# Antibody Fv variants against the molybdopterin synthase sulfur carrier subunit

The target is the bacterial molybdopterin synthase sulfur carrier subunit.

Target sequence: MKIKVKGYFNFKEAFRNLGISEIEMAGGTVIGLFDDLFDRFGEEVTDLIYDSRTNRVRGDIRILLNGRHIVHLPKGLDTELKEGDEVALFPPVAGG

Starting Fv, numbered sequentially along each chain: VH: QVQLQESGAEVMKPGASVKISCKATGYTFTKRNMEWMKQRPGGGLEYIGEINPLSGSTYYNEKFKGKATFTADTSSNTAYMQLSSLTSEDSAVYYCARGILLIDYWGQGTTLTVSS VL: DIELTQSPATLSVTPGDSVSLSCRASQSISSYLHWYQQKSHEPPRLLIKYAVQRASGIPSRFSGSGSGTDFTLSINSVETEDFGMYFCGQNRELPITFGGGTKLEIK

In silico complex, binder last:
């Protein structure tokens, strides 16, 4: 199963430098995709997504599945991914 | 390469205390929680709790409150678990493990034997 | 606490057989179920994360399935190096809990 991964703003530069654009997965969820990114690409991508203080995915970033905020999905981060899905990541908006 | 090196086996008398160390290499110590587990001979795994080395924040499984105390030394990249008031029920292998959303790397284990 | 029940307790098989190990949670844990392998005198090793995803370096003969409360670890064509203990563990909520384990042994 191929999942498209897009980063915007500082995520875009990090993902470009690491070569992140598509991830092959045997299946899984949005949270499973993030764990896979952490395992494959190390602390640089982990630090963009994971908050070590709370031991959770950062609450101040925006995560879109096929253009829709995961906070509006019934299962949120537990949402199952399918072939060709796109996960987009945005940093916090300054002053906002 | 992530490595978690635990301190060596301990033989202790009832009523004593012991401090098990877990030295982390191959990753940034302060950016991951350290998890602690107990495994009795022939038994399953039990979760003791965790420490956030950056903030010092801890969580203890209710079963181990008052038994286990976690600390971390960021200057030496070493986490510690102290077990107090030892009894024969504390005889087990103790593991430290790294957590990133899940437990992914385990130390080699520290065998604790508590006997008269 | 979320209880994980593994079955069977022991599987006796011949190399080349295919097997399935079960893990049932006392309440829904979504996909937050992970499988660990523990060989004699070794620490546990992560095999399957989030129910279905193989960890880095894990052979393709290992696969996971399930979500919610019922989970399965499958080993296609067991090899001699696969004998040992298998544990499921959940991190949906604290405390983290583990199943009692399934021993995979040579027949």
């Amino acid at each position: 199963m191929k999942i498209k991964v897009k980063g915007y703003f500082n995520f875009k530069e990090a993902f470009r430098n690491l070569g992140i654009s598509e991830i092959e997965m045997a299946g899984g969820t949005v949270i499973g995709l993030f764990d896979d990114l952490f395992d494959r690409f190390g602390e640089e991508v982990t630090d963009l997504i994971y908050d070590s203080r709370t031991n959770r995915v950062r609450g101040d970033i925006r995560i879109l599945l096929n253009g829709r905020h995961i906070v509006h999905l019934p299962k949120g981060l537990d949402t199952e991914l399918k072939e060709g899905d796109e996960v987009a990541l945005f940093p916090p908006v300054a002053g906002g | 390469q992530v490595q978690l090196q635990e301190s060596g086996a301990e033989v202790m008398k009832p009523g004593a205390s012991v401090k098990i160390s877990c030295k982390a290499t191959g990753y940034t110590f302060t950016k991951r929680n350290m998890e602690w587990m107990k495994q009795r001979p022939g038994g399953g795994l039990e979760y003791i709790g965790e420490i956030n080395p950056l903030s010092g924040s801890t969580y203890y499984n209710e079963k181990f409150k008052g038994k286990a105390t976690f600390t971390a030394d960021t200057s030496s990249n070493t986490a510690y678990m102290q077990l107090s008031s030892l009894t024969s029920e504390d005889s087990a292998v103790y593991y430290c493990a790294r957590g990133i959303l899940l437990i992914d790397y385990w130390g080699q284990g520290t065998t604790l034997t508590v006997s008269s | 606490d979320i209880e994980l029940t593994q079955s069977p307790a022991t599987l006796s098989v011949t190399p080349g057989d295919s097997v399935s190990l079960s893990c049932r949670a006392s309440q829904s844990i979504s996909s937050y179920l992970h499988w660990y392998q523990q060989k004699s005198h070794e620490p546990p090793r992560l095999l399957i994360k989030y129910a279905v995803q193989r960890a880095s370096g894990i052979p393709s003969r290992f696969s996971g399935s399930g979500s919610g409360t019922d989970f399965t670890l499958s080993i296609n064509s067991v090899e001699t190096e696969d004998f040992g203990m298998y544990f499921c563990g959940q991190n949906r909520e604290l405390p983290i809990t583990f199943g009692g384990g399934t021993k995979l042994e040579i027949k």

All structures and outcomes here are computed rather than measured, so real binding may differ.

## Heavy-chain Thr30→Tyr/Lys31→Leu

The predicted effect of heavy-chain Thr30→Tyr/Lys31→Leu on binding is strongly detrimental compared with the starting design, which serves as the reference. In CDR-H1, Lys31 lies against target Asp47 and forms a salt bridge with it, while Thr30 has no steady partner. The variant cannot be placed reliably on the target, so its contacts are unknown. Leucine cannot pair with a carboxylate, a plausible cost, but the bulky tyrosine may also contribute. Neither replacement is kept.

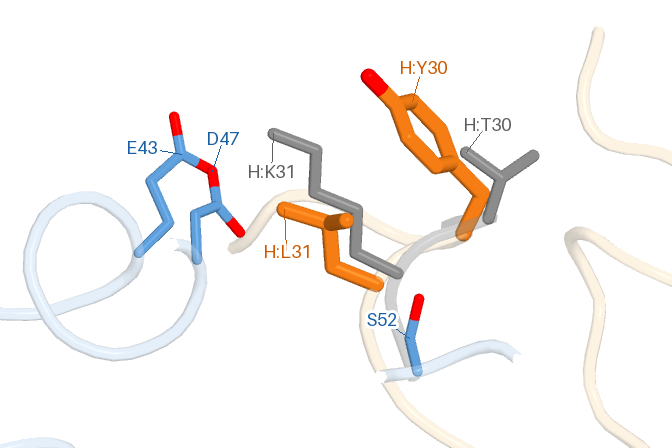
Heavy-chain Thr30→Tyr/Lys31→Leu, with old side chains in gray, new ones in orange, and target Glu43, Asp47 and Ser52 in blue. These views use one predicted model apiece and draw its polar contacts as dashes; the description keeps to bonds found in a majority of the models.

## Heavy-chain Leu102→Asp

Heavy-chain Leu102→Asp appears to impair predicted binding to the target. The CDR-H3 leucine rests against Asp35 on a target helix, and with aspartate in its place the binding geometry is uncertain. The likely problem is repulsion, since the replacement would bring one carboxylate up to another. The reference keeps its leucine.

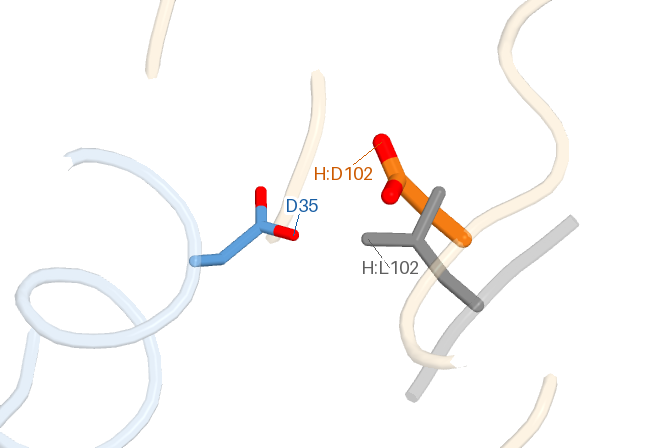
Heavy-chain Leu102→Asp beside target Asp35.

## Light-chain Tyr50→Glu

The computed binding outcome for light-chain Tyr50→Glu, compared with the reference, is a large loss. This CDR-L2 tyrosine covers target Ile31, Gly32 and Asp35, whereas the glutamate variant has no dependable placement. A flat ring suits the shallow surface around a helical glycine. Glutamate probably fares badly because it both removes that ring and puts negative charge near target Asp35. The replacement is dropped.

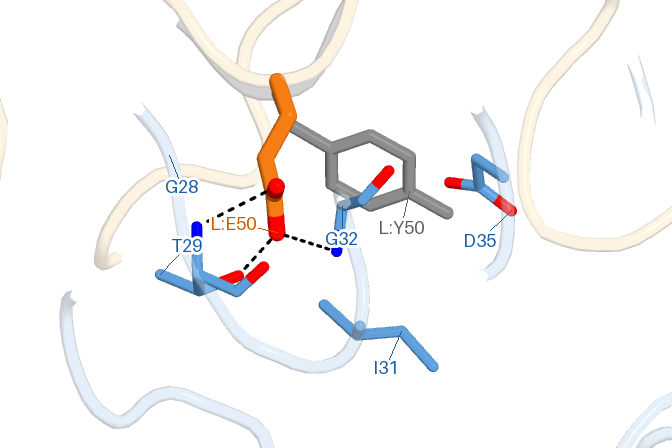
Light-chain Tyr50→Glu with target Ile31, Gly32 and Asp35.

## Light-chain Arg92→Val

With light-chain Arg92→Val, the Fv is predicted to be a much poorer binder than the reference. Arg92 in CDR-L3 forms a salt bridge with Asp78 in a target loop. Valine is short and uncharged, and the variant yields no trustworthy complex. Because this replacement is made alone, it suggests that the ion pair is an important anchor. The arginine stays.

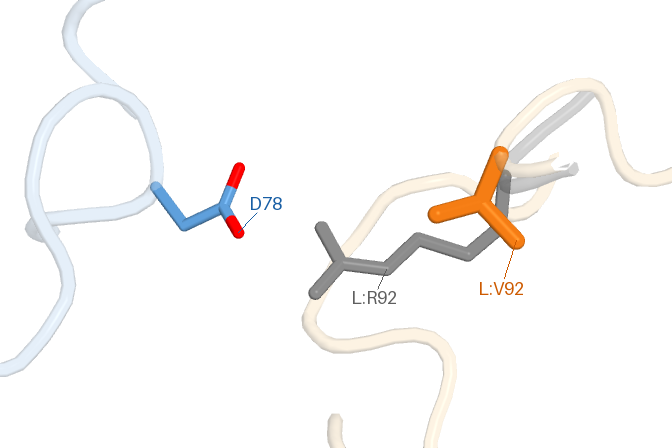
Light-chain Arg92→Val near target Asp78.

## Heavy-chain Ile100→Val/Leu102→Phe and light-chain Val52→Ala

Swapped into the reference, heavy-chain Ile100→Val/Leu102→Phe and light-chain Val52→Ala severely impair modelled binding. Beforehand, heavy-chain Ile100 meets target Phe38, heavy-chain Leu102 meets target Asp35, and light-chain Val52 in CDR-L2 meets target Gly27. Where the new side chains sit is unresolved. Shortening two nonpolar residues may leave gaps, and the phenylalanine may crowd the helix, but these effects cannot be separated. The starting design remains the reference.

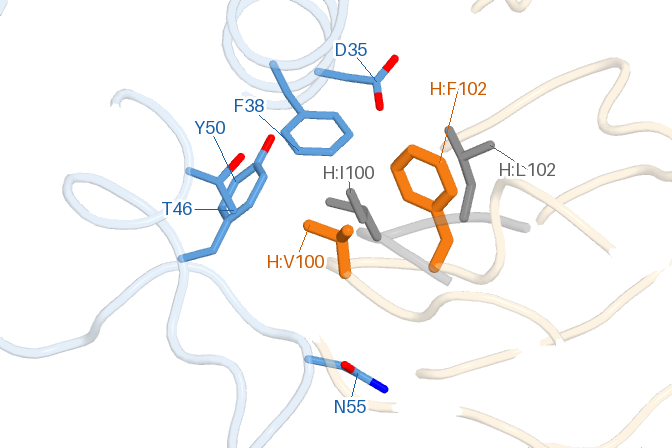
Heavy-chain Ile100→Val/Leu102→Phe with target Asp35, Phe38, Thr46 and Tyr50.

## Heavy-chain Gly99→Tyr and light-chain Val52→Ile

The expected effect of heavy-chain Gly99→Tyr with light-chain Val52→Ile on binding is strongly favorable. The CDR-H3 glycine only grazes target Tyr50, whereas the new tyrosine lies against target Asn55. In the light chain, isoleucine keeps valine's contact with target Gly27 and extends to Gly28.

Elsewhere, heavy-chain Lys31 gains a backbone hydrogen bond to target Ser52 and heavy-chain Leu101 reaches target Phe34, while light-chain Lys49 loses its salt bridge with target Asp36. Both larger side chains plausibly fill spare room beside target loops, though neither can be credited alone. This variant becomes the reference.

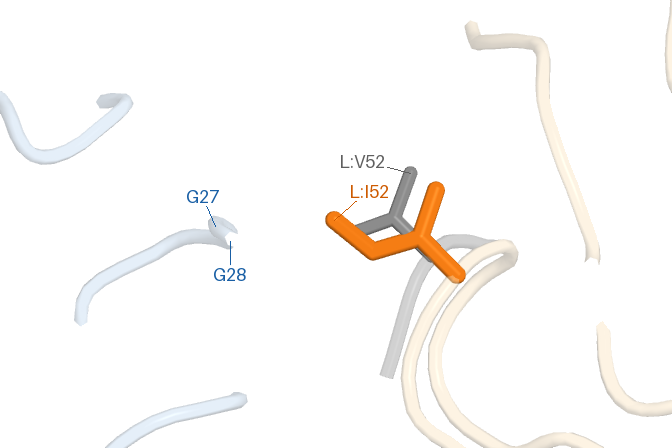
Light-chain Val52→Ile beside target Gly27 and Gly28.

## Heavy-chain Ile100→Leu

Heavy-chain Ile100→Leu appears to improve computed binding to the target. Both isomers sit against target Phe38, Thr46 and Tyr50, so the contacts alone do not explain the gain. Leucine branches farther from the backbone and may fit this largely aromatic patch more comfortably. The replacement is carried into the reference.

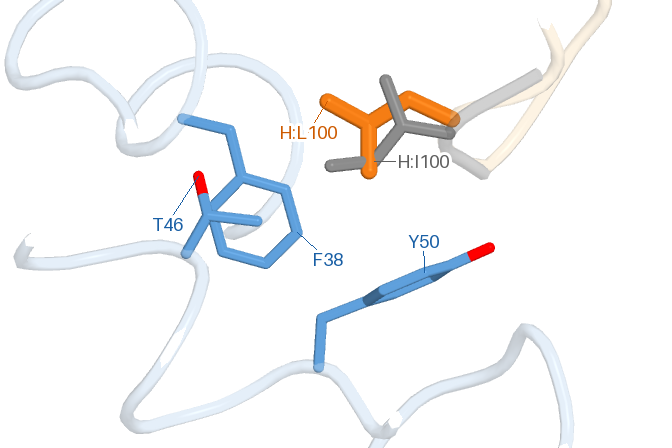
Heavy-chain Ile100→Leu with target Phe38, Thr46 and Tyr50.

## Heavy-chain Asn33→Arg/Leu101→Ile and light-chain Ile52→Asp

Against the reference, the predicted binding outcome for heavy-chain Asn33→Arg/Leu101→Ile with light-chain Ile52→Asp is a large loss. In the reference, heavy-chain Leu101 nestles among target Ile31, Phe34, Asp35, Phe38 and Tyr50. Heavy-chain Asn33 touches target Asn55, and light-chain Ile52 covers target Gly27 and Gly28.

No reliable arrangement emerges for the variant. Altered branching in the hydrophobic patch, an oversized arginine, or a charge against the glycine loop could each be responsible. All three replacements are discarded.

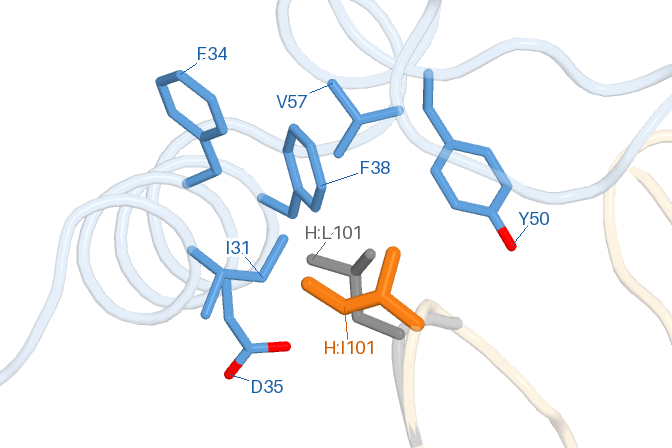
Heavy-chain Leu101→Ile among target Ile31, Phe34, Asp35, Phe38 and Tyr50.

## Light-chain Ser30→Asp/Tyr32→Leu/Gln53→Leu

Light-chain Ser30→Asp/Tyr32→Leu/Gln53→Leu is expected to give a far poorer binder than the reference. In CDR-L1, Ser30 and Tyr32 both hydrogen-bond to target Asp78, and the tyrosine also leans on that residue and target Ile31. Afterward, light-chain Asp30 presses a like charge against target Asp78, and light-chain Leu32 has no steady contact. Light-chain Leu53 touches target Met25 and Gly32 but lacks glutamine's hydrogen bond to the Gly32 backbone.

Light-chain Ser31 gains hydrogen bonds to target Asp78, but the salt bridge from light-chain Arg92 disappears. Disruption around that aspartate is a likely cause of the loss. The reference is unchanged.

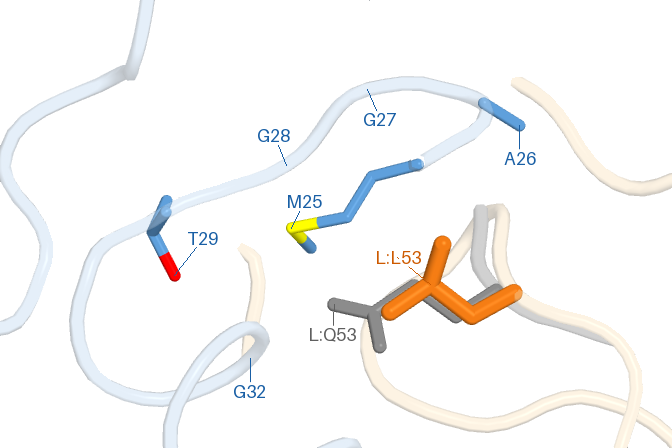
Light-chain Gln53→Leu with target Met25, Gly27, Gly28 and Gly32.

## Light-chain Tyr32→Leu/Arg92→Glu

Introduced into the reference, light-chain Tyr32→Leu/Arg92→Glu sharply weakens predicted binding. Both original residues engage target Asp78, the tyrosine by a hydrogen bond and the arginine by a salt bridge, and the ring also contacts target Ile31. The variant's position on the target is too uncertain to describe. Removing a donor and reversing a charge probably leaves the aspartate facing a repulsive surface. Neither replacement is retained.

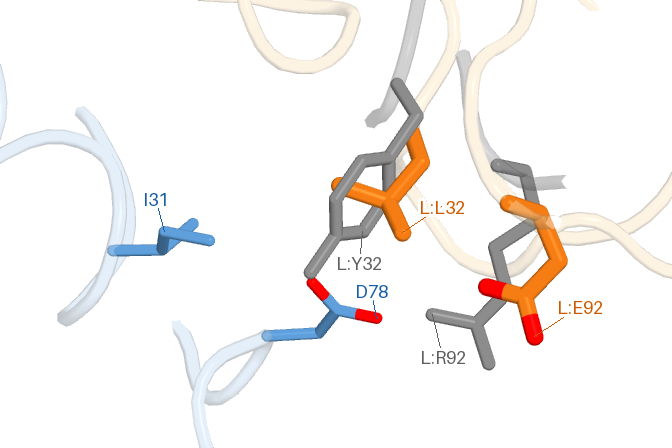
Light-chain Tyr32→Leu/Arg92→Glu near target Ile31 and Asp78.

## Heavy-chain Tyr27→Val/Asn33→Arg/Leu100→Val

The modelled effect of heavy-chain Tyr27→Val/Asn33→Arg/Leu100→Val on binding is highly detrimental. In CDR-H1, Tyr27 just brushes target Glu43 and Asn33 contacts target Asn55, while Leu100 in CDR-H3 covers target Phe38, Thr46 and Tyr50. The new contacts cannot be assigned with confidence. Valine may be too short for the aromatic patch, or arginine too long for its site. Both also occur in earlier losing combinations, but neither is tested alone. The reference stands.

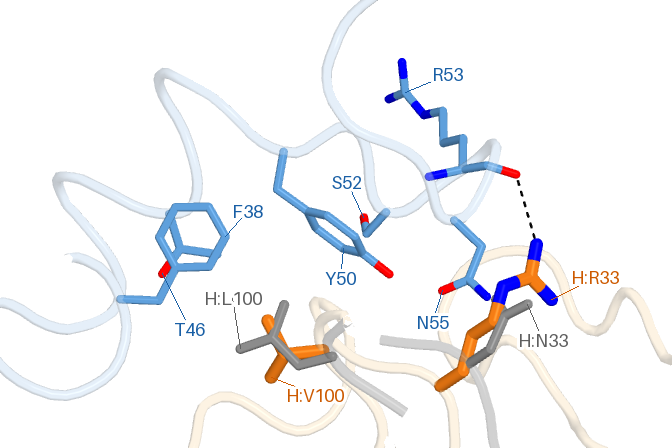
Heavy-chain Asn33→Arg/Leu100→Val with target Phe38, Thr46, Tyr50 and Asn55.

## Heavy-chain Ser55→Asp and light-chain Tyr50→His/Gln53→Met

Heavy-chain Ser55→Asp with light-chain Tyr50→His/Gln53→Met appears to improve predicted binding. In the reference, light-chain Tyr50 lies against target Ile31 and Asp35. Histidine instead covers target Gly32 and Asp35 and hydrogen-bonds to the latter. Light-chain Met53 gives up glutamine's hydrogen bond to the backbone of target Gly32, but still touches that residue and reaches target Asp36.

In CDR-H2, Ser55 has only marginal contact with target Arg53, and the aspartate has no steady partner. Heavy-chain Leu101 also loses touch with target Phe34. A better fit of CDR-L2 along the acidic helix may explain the gain, although no replacement is isolated. All three enter the reference.

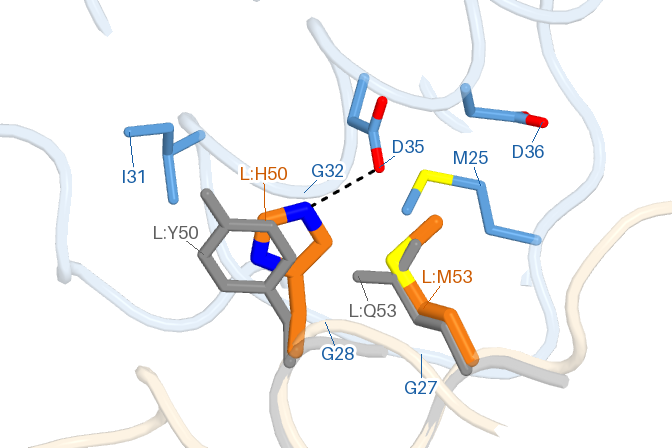
Light-chain Tyr50→His/Gln53→Met with target Ile31, Gly32, Asp35 and Asp36.

## Heavy-chain Leu100→Pro and light-chain Ile52→Val

The computed binding outcome for heavy-chain Leu100→Pro with light-chain Ile52→Val is a large loss relative to the reference. Proline keeps contact with target Tyr50 and adds a backbone hydrogen bond to it, but no longer reaches target Phe38 or Thr46. Valine only skims target Gly27 and Gly28, where isoleucine rests firmly on Gly27.

Heavy-chain Arg32 also loses its salt bridges with target Glu43 and Asp47, and heavy-chain Asn52 loses its hydrogen bond to the backbone of target Arg53. Reduced packing, perhaps with a CDR-H3 reshaped by proline, seems to unsettle the neighboring loops. The variant is set aside.

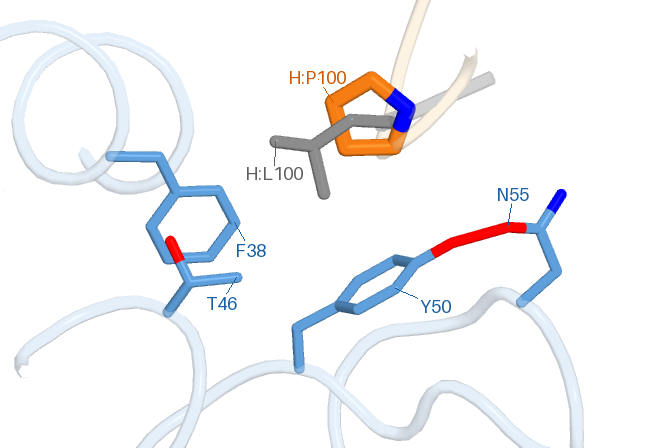
Heavy-chain Leu100→Pro with target Phe38, Thr46, Tyr50 and Asn55.

## Heavy-chain Leu102→Arg and light-chain Leu94→Arg

With heavy-chain Leu102→Arg and light-chain Leu94→Arg, the Fv is predicted to bind about on par with the reference. The heavy-chain leucine now makes only glancing contact with target Asp35, whereas arginine lies along it and forms salt bridges with target Asp35 and Asp39. At position 94 in CDR-L3, neither side chain engages the target steadily. The new ion pairs bring no evident net benefit, and the replacements are not adopted.

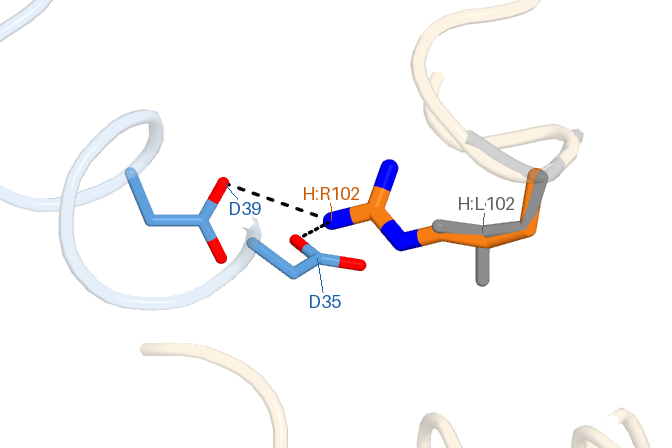
Heavy-chain Leu102→Arg beside target Asp35 and Asp39.

## Heavy-chain Leu102→Arg

Swapped into the reference alone, heavy-chain Leu102→Arg leaves modelled binding essentially unaltered. Salt bridges with target Asp35 and Asp39 again replace leucine's faint contact, so the light-chain arginine is unlikely to be masking a gain in the previous variant. The cost of stripping water from the charges and ordering a flexible side chain may cancel the attraction. Leucine remains in the reference.

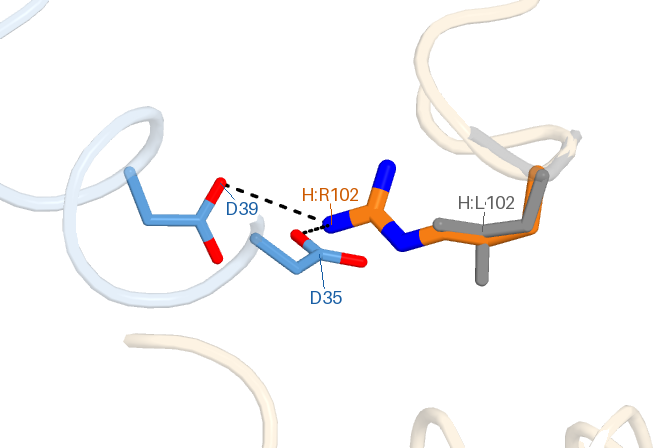
Heavy-chain Leu102→Arg shown with target Asp35 and Asp39.

## Heavy-chain Lys31→Leu/Leu100→Phe

The predicted effect of heavy-chain Lys31→Leu/Leu100→Phe on binding is strongly detrimental. Lys31 touches target Asp47 and Ser52 and forms a salt bridge with the aspartate. Its replacement keeps only target Ser52, adding a backbone hydrogen bond there. The phenylalanine meets target Phe38, Thr46 and Tyr50, just as leucine does.

Heavy-chain Arg32 trades its salt bridges with target Glu43 and Asp47 for a hydrogen bond to target Ser52, and heavy-chain Thr28 loses its backbone hydrogen bond to target Glu43. The weakened CDR-H1 network probably explains the loss, whether the missing lysine or the bulkier ring sets it off. Neither replacement is kept.

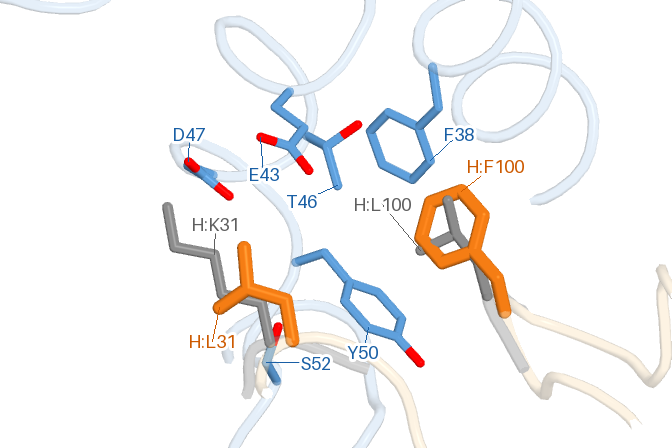
Heavy-chain Lys31→Leu/Leu100→Phe with target Phe38, Glu43, Thr46, Asp47, Tyr50 and Ser52.

## The resulting design and what the predictions favor

The best design carries heavy-chain Ser55→Asp/Gly99→Tyr/Ile100→Leu and light-chain Tyr50→His/Val52→Ile/Gln53→Met. It is predicted to bind far better than the starting Fv, with a confidently modelled interface.

Final Fv: VH: QVQLQESGAEVMKPGASVKISCKATGYTFTKRNMEWMKQRPGGGLEYIGEINPLDGSTYYNEKFKGKATFTADTSSNTAYMQLSSLTSEDSAVYYCARYLLLIDYWGQGTTLTVSS VL: DIELTQSPATLSVTPGDSVSLSCRASQSISSYLHWYQQKSHEPPRLLIKHAIMRASGIPSRFSGSGSGTDFTLSINSVETEDFGMYFCGQNRELPITFGGGTKLEIK

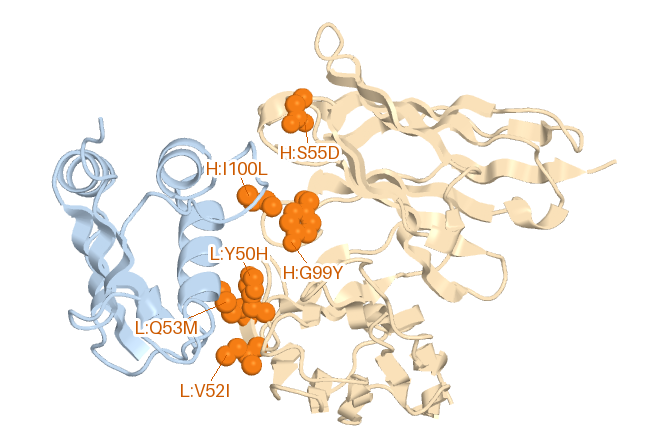
The whole final complex, with the target in pale blue, the binder in pale orange, and side chains that differ from the start as orange spheres.

The predictions favor a nonpolar CDR-H3 center surrounded by partners for the target's acidic residues. Leucines at heavy-chain 100 and 101 cover the patch around target Phe38 and Tyr50, and leucine at 100 is the only improvement traced to a single replacement. Around them, heavy-chain Thr28, Lys31 and Arg32 supply donors and positive charge to target Glu43 and Asp47. Light-chain Tyr32 and Arg92 do the same for target Asp78, and light-chain Lys49 pairs with target Asp35 and Asp39. Heavy-chain Asn33 and Asn52 provide compact polar contacts with the target loop from Ser52 to Asn55.

Combined replacements also favor tyrosine at heavy-chain 99, a hydrogen-bonding ring at light-chain 50, and sizeable nonpolar side chains at light-chain 52 and 53, over the target's glycines.

The predictions disfavor acidic residues at heavy-chain 102 or light-chain 50, both beside target Asp35, as well as removal of light-chain Arg92. With less certainty, since the evidence comes from combinations, they disfavor losing heavy-chain Lys31 or light-chain Tyr32, arginine at heavy-chain 33, and valine, proline or phenylalanine at heavy-chain 100. Extra salt bridges do not necessarily help: arginine at heavy-chain 102 is tolerated but brings no predicted gain in binding.